# Shaping a minibinder against a cold shock protein

The target is a cold shock protein from Pseudomonadota.

Target sequence: MSMGTVKWFNATKGFGFIQPDDGGKDVFVHISAVERAGLGTLREGQKISYEIVADRRSGKSAADNLRSAG

Starting binder sequence: SAAERRQRLLNIVMRAFHDLLVGATKEEQEALVKGDEKALQKLLKKIMKILKKRAKGFDPKEVKRLAKAILDSMRQSDFFAFFFAMLQ

In silico complex, binder last:
């Protein structure tokens, strides 16, 4: 489980980025993870709990298992 | 409000990145995924050209600062790999 703050998110184009609290590299988030979490959208500055999950087909990492922490 | 104005600019910038990247050639896609510095600088130049028109009501320095910050988020993450895979 990781904690971070939403840097940018665009619901129409369906992607954004999370800044990890630990100062690590920004993490990509797709709107499908937001929808799976039942959050609707994300807003700049929103505190969020997430996991870094590798996509099975590509092996690329993105945020998933989101939960609002704020 | 200032927050609403910033959100509007953010939306404009992110849409412009999306529209530009949809049209990227295979060579451009591969270079961006690899983090090639020349490809990233070229993308920034192209995005600023588009934003000159689309973000006309905003301070050009603010627009460039935000575009650079978003590009930095893209290059730090697996964004390009995810984005180009999703186009298929």
């Amino acid at each position: 489980m990781s904690m971070g703050t939403v840097k940018w998110f665009n619901a129409t184009k369906g992607f954004g980025f999370i800044q990890p609290d630990d100062g690590g590299k920004d993490v990509f988030v797709h709107i499908s993870a937001v929808e799976r979490a039942g959050l609707g959208t994300l807003r700049e500055g929103q505190k969020i709990s997430y996991e870094i999950v590798a996509d099975r087909r590509s092996g690329k990492s993105a945020a998933d298992n989101l939960r609002s922490a704020g | 409000s200032a927050a609403e104005r910033r959100q509007r600019l953010l939306n404009i910038v992110m849409r412009a990145f999306h529209d530009l990247l949809v049209g990227a050639t295979k060579e451009e896609q591969e270079a961006l995924v690899k983090g090639d510095e020349k490809a990233l600088q070229k993308l920034l130049k192209k995005i600023m050209k588009i934003l000159k028109k689309r973000a006309k009501g905003f301070d050009p320095k603010e627009v460039k600062r935000l575009a650079k910050a978003i590009l930095d988020s893209m290059r730090q993450s697996d964004f390009f790999a995810f984005f180009f895979a999703m186009l298929q």

All structures and effects described here are computed by a structural model, so they are plausible but untested by experiment.

## Helices 1 and 4

Problem: What does Q76K, in binder helix 4, do to the starting design?

Solution: The modelled interface deteriorates. Q76 rests against target D26 and hydrogen-bonds to its backbone, whereas the lysine variant cannot be placed reliably. A positive charge near an aspartate apparently does not replace that bond.

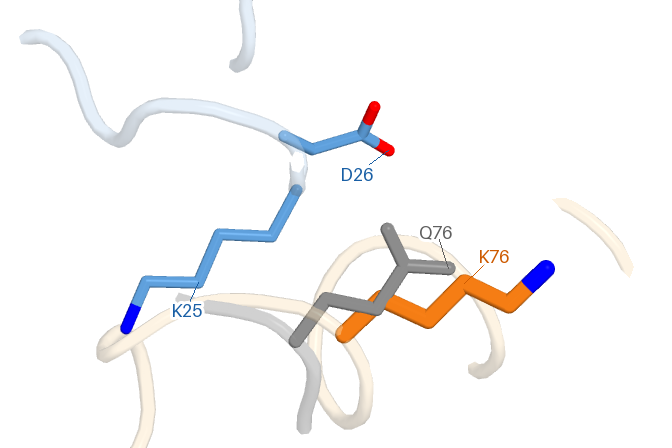
Q76K beside target K25 and D26, with the old side chain gray, the new one orange and target residues blue. In every panel, a dashed line is a polar contact in that particular model; only those that persist from model to model count as bonds in the text.

Problem: How do M14S in helix 1 and A69S in helix 4 fare together?

Solution: The modelled interface holds about level, and the start remains the running best. M14 touches target W8, F9, N10 and F15; serine gives up both phenylalanines but hydrogen-bonds to target N10, perhaps in compensation. Binder residues 66 and 69 lose contact with target W8.

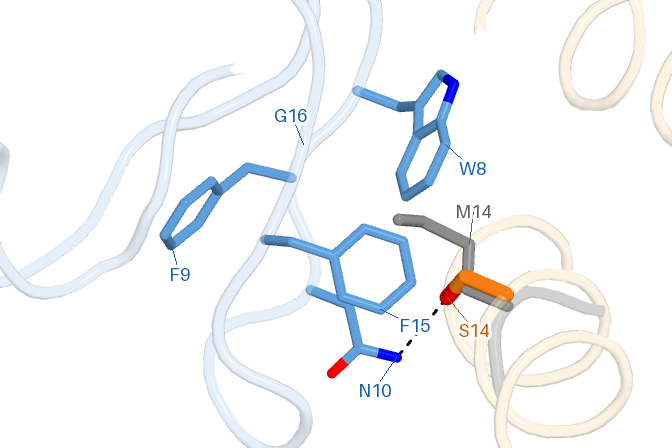
M14S among target W8, F9, N10 and F15.

## The target's aromatic face

Problem: What follows from F82I in helix 5?

Solution: The modelled interface improves greatly, and F82I is carried forward. Isoleucine keeps the contacts with target F28, D55 and K60 while shedding S61 and A62. The smaller branched group may fit more comfortably, though the contacts alone do not explain the gain.

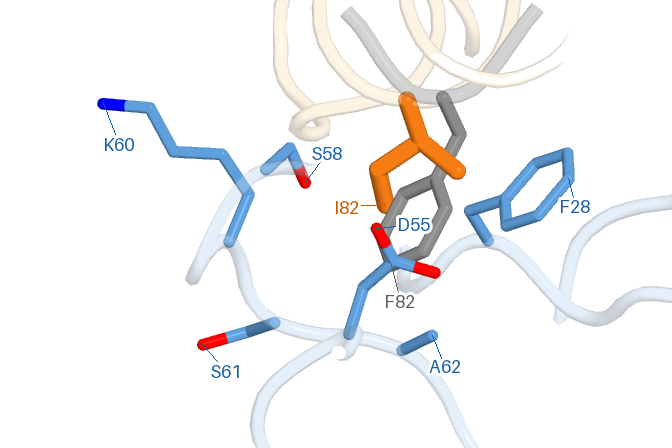
F82I near target F28, D55, K60, S61 and A62.

Problem: What if H18R in helix 1 accompanies F79Y in helix 5?

Solution: The modelled interface deteriorates sharply. H18 lies against target K13, so arginine brings two positive charges together. Tyrosine still meets target F15, F17 and F28, but the binder shifts and its D19 loses a salt bridge to target K13. Repulsion is plausible, although neither mutation is isolated.

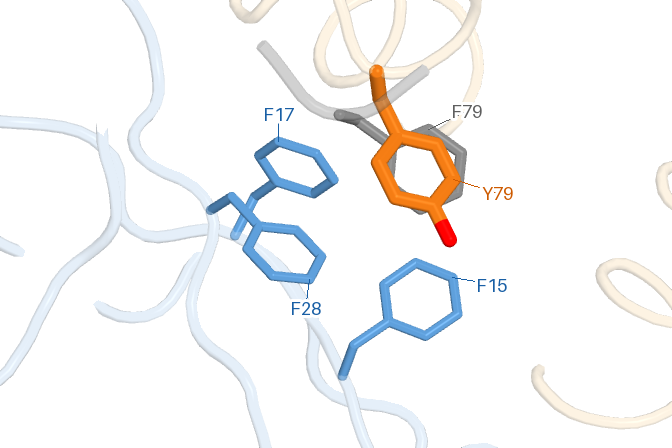
F79Y against target F15, F17 and F28.

Problem: How does M14S alone affect the running best?

Solution: It brings a large deterioration in the modelled interface. Serine again trades target F9 and F15 for a hydrogen bond to N10, and helix 4 loses contacts with target W8 and D26. Why the earlier pair is tolerated is unclear; the cost may depend on binder positions 69 and 82.

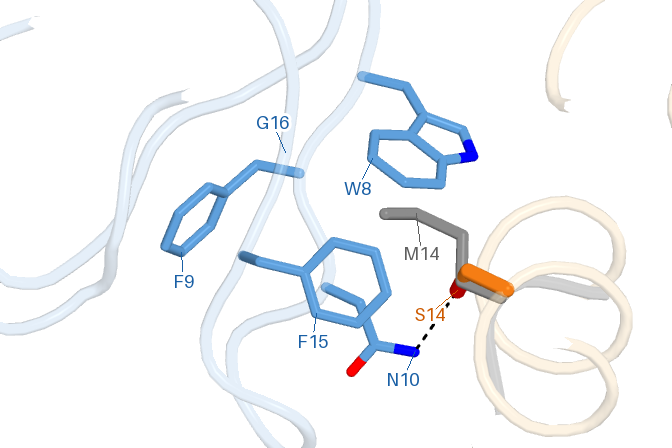
M14S beside target W8, F9, N10 and F15.

Problem: What does F79I do in helix 5?

Solution: The modelled interface deteriorates severely, leaving no dependable binding arrangement. F79 nestles among target F15, F17 and F28. Isoleucine is also hydrophobic, but probably lacks the reach and flat face that suit this cluster of rings.

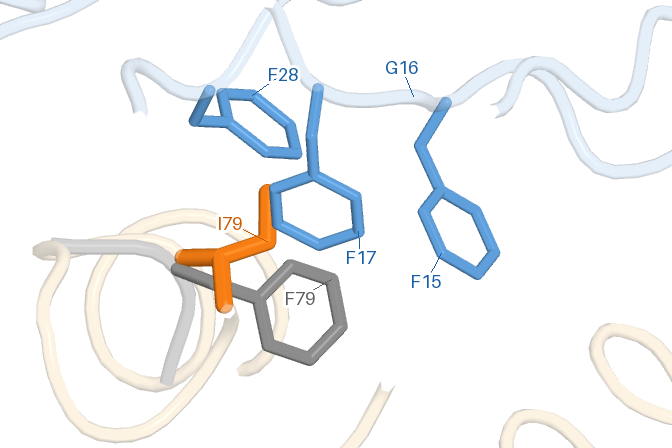
F79I laid onto the earlier design's pose, with target F15, F17 and F28.

Problem: And I70E in helix 4?

Solution: This step makes the modelled interface deteriorate steeply. I70 lies against target W8, and with glutamate the binder's placement becomes uncertain. Burying a charge against that ring is likely costly.

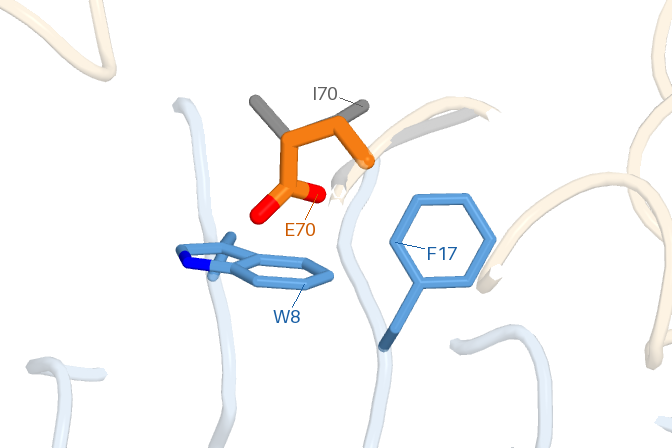
I70E overlaid on the earlier design's pose, near target W8 and F17.

## The aromatic face and its polar borders

Problem: What happens with R15D in helix 1 and D78G in the loop before helix 5?

Solution: The modelled interface improves markedly, and both mutations join the running best. Like arginine, D15 touches target K13, but it offers the complementary charge and hydrogen-bonds to target N10. G78 loses a hydrogen bond to the target S61 backbone and most contact with K60, yet may relax the loop. Binder Q7, N11 and A85 also gain contacts. Either mutation could be responsible.

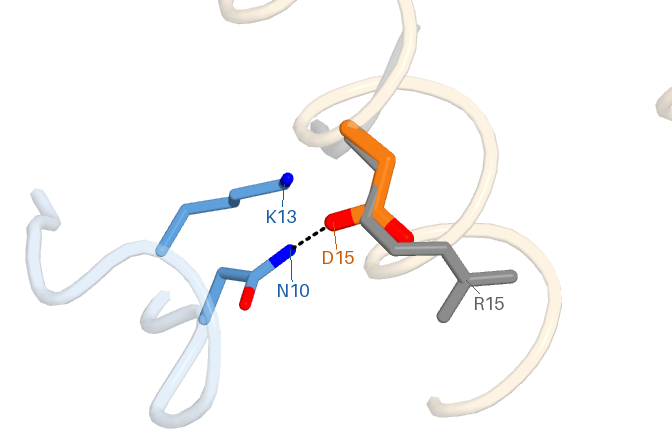
R15D beside target N10 and K13.

Problem: How does M14F in helix 1 combine with F79I in helix 5?

Solution: The modelled interface deteriorates heavily. M14 and F79 both touch target F15, but with the pair replaced no trustworthy complex emerges. F79I is already damaging alone, so this says little about M14F.

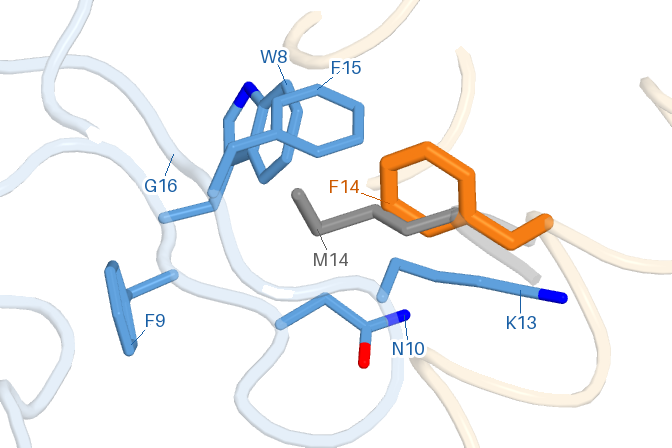
M14F among target W8, F9, N10 and F15.

Problem: What do F79N and A85S, both in helix 5, produce?

Solution: The modelled interface deteriorates. N79 keeps target F17 and hydrogen-bonds to the target D26 backbone, but abandons F15 and F28. Binder residue 85 swaps contact with target R57 for a hydrogen bond to D55. The new polar bonds seem not to repay the lost aromatic packing.

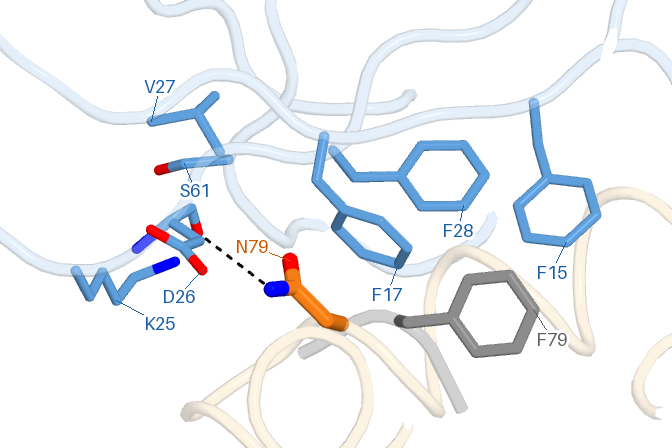
F79N near target F15, F17, D26 and F28.

Problem: Suppose helix 4 takes Q76Y and S77K. What results?

Solution: The modelled interface deteriorates greatly, and the binder finds no reliable position. Q76 lies along target K25 and D26, and S77 against target F17 and V27. Larger side chains may crowd this close approach.

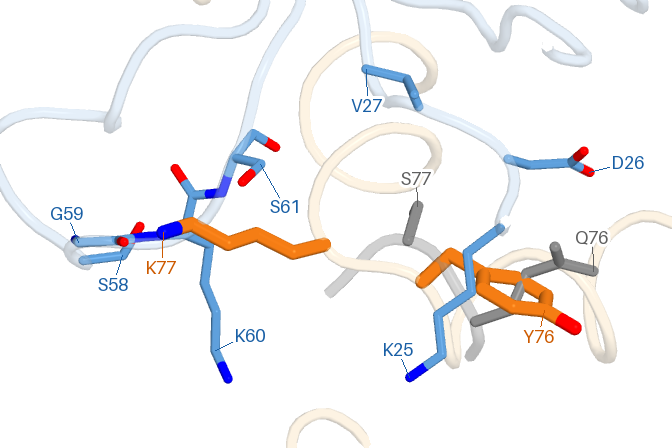
Q76Y and S77K laid onto the earlier design's pose, near target K25, D26, V27 and K60.

Problem: What about S77H in helix 4 with A85H in helix 5?

Solution: A large deterioration of the modelled interface follows. Rings replace small side chains facing target F17, V27 and R57, and the docking becomes uncertain. Crowding is a reasonable guess at either site.

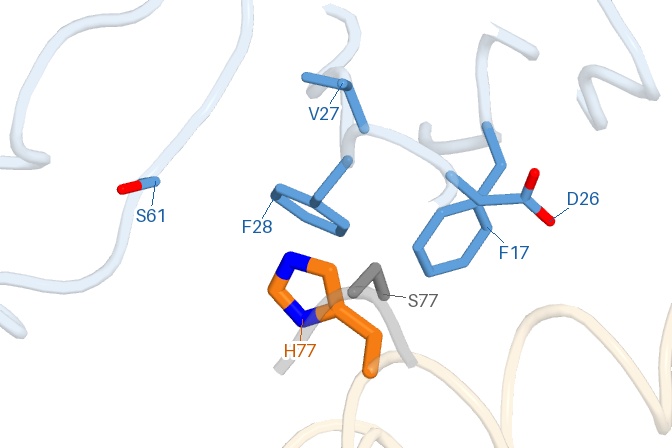
S77H beside target F17, D26, V27 and F28.

Problem: What is the effect of D15S in helix 1 with V33E in helix 2?

Solution: The modelled interface is essentially unchanged, so the running best stays. Serine preserves the hydrogen bond to target N10 and the contact with K13, while binder position 33 makes no lasting contact either way. A negative charge at 15 therefore seems dispensable.

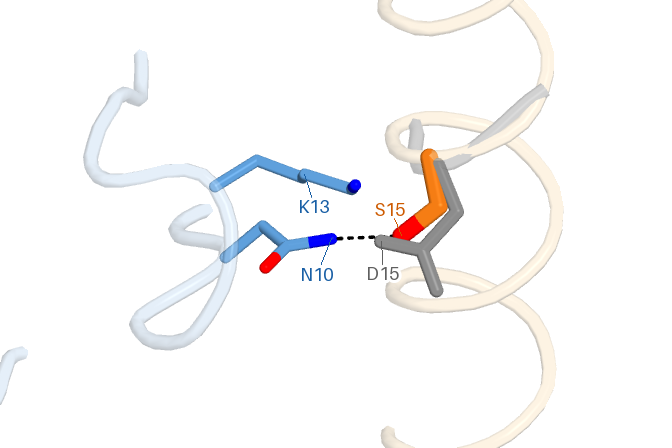
D15S next to target N10 and K13.

## Around target W8 and D26

Problem: How does L66W in helix 4 fare?

Solution: The modelled interface deteriorates. Both leucine and the much bulkier tryptophan touch target W8, so the contacts leave the difference unexplained.

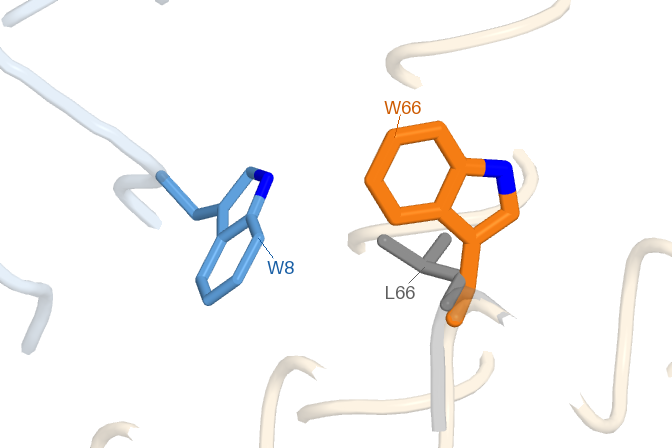
L66W against target W8.

Problem: What comes of A69T with Q76S, both in helix 4?

Solution: Together they make the modelled interface deteriorate strongly. A69 sits against target W8, which threonine only grazes. The short S76 scarcely reaches target K25 and D26 and loses the backbone hydrogen bond. Contacts between helix 1 and target F9 also disappear, suggesting a wider disturbance.

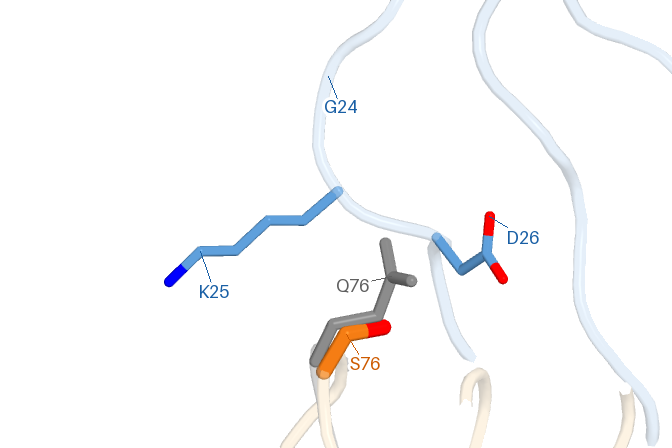
Q76S near target G24, K25 and D26.

Problem: What do L10I in helix 1 and Q41D in helix 3 do?

Solution: The modelled interface improves, and both are kept. I10 retains leucine's contact with target W8 and also reaches target E44, while binder position 41 has no stable partner before or after. The added packing is a likely explanation, but this step does not separate the mutations.

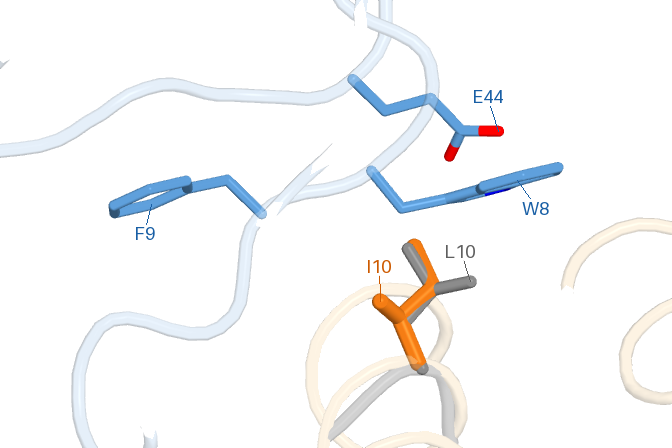
L10I among target W8, F9 and E44.

## The whole interface

The overall best design carries L10I, R15D, Q41D, D78G and F82I, and its modelled interface is greatly improved over the start.

Final binder sequence: SAAERRQRLINIVMDAFHDLLVGATKEEQEALVKGDEKALDKLLKKIMKILKKRAKGFDPKEVKRLAKAILDSMRQSGFFAIFFAMLQ

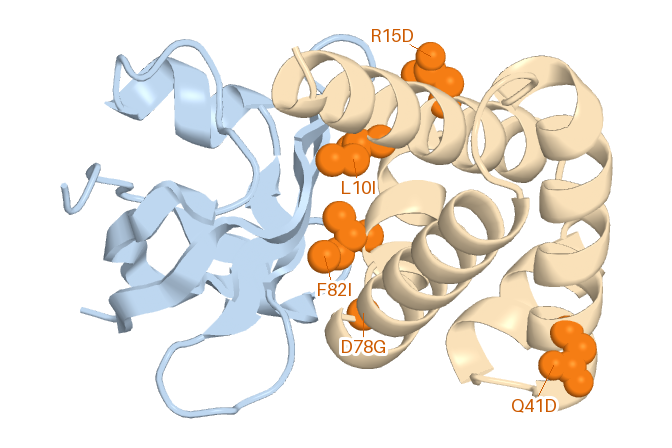
The final complex, with the target pale blue, the binder pale orange and side chains that differ from the start as orange spheres.

The predictions favor a binder that covers the target's exposed rings with well-fitted hydrophobic groups. That means phenylalanine at 79 against target F15, F17 and F28, isoleucine at 82 beside target F28, and binder I10, M14, L66, A69 and I70 around target W8.

At the borders, they favor glutamine at 76 to reach the target D26 backbone, a small residue at 77, and aspartate or serine at 15 to hydrogen-bond with target N10, both seen alongside glycine at 78.

They disfavor glutamate at 70, tryptophan at 66, lysine at 76 and every tested design that replaces F79. Less certainly, since the evidence comes from paired mutations, they also argue against bulk at 77 and positive charge facing target K13.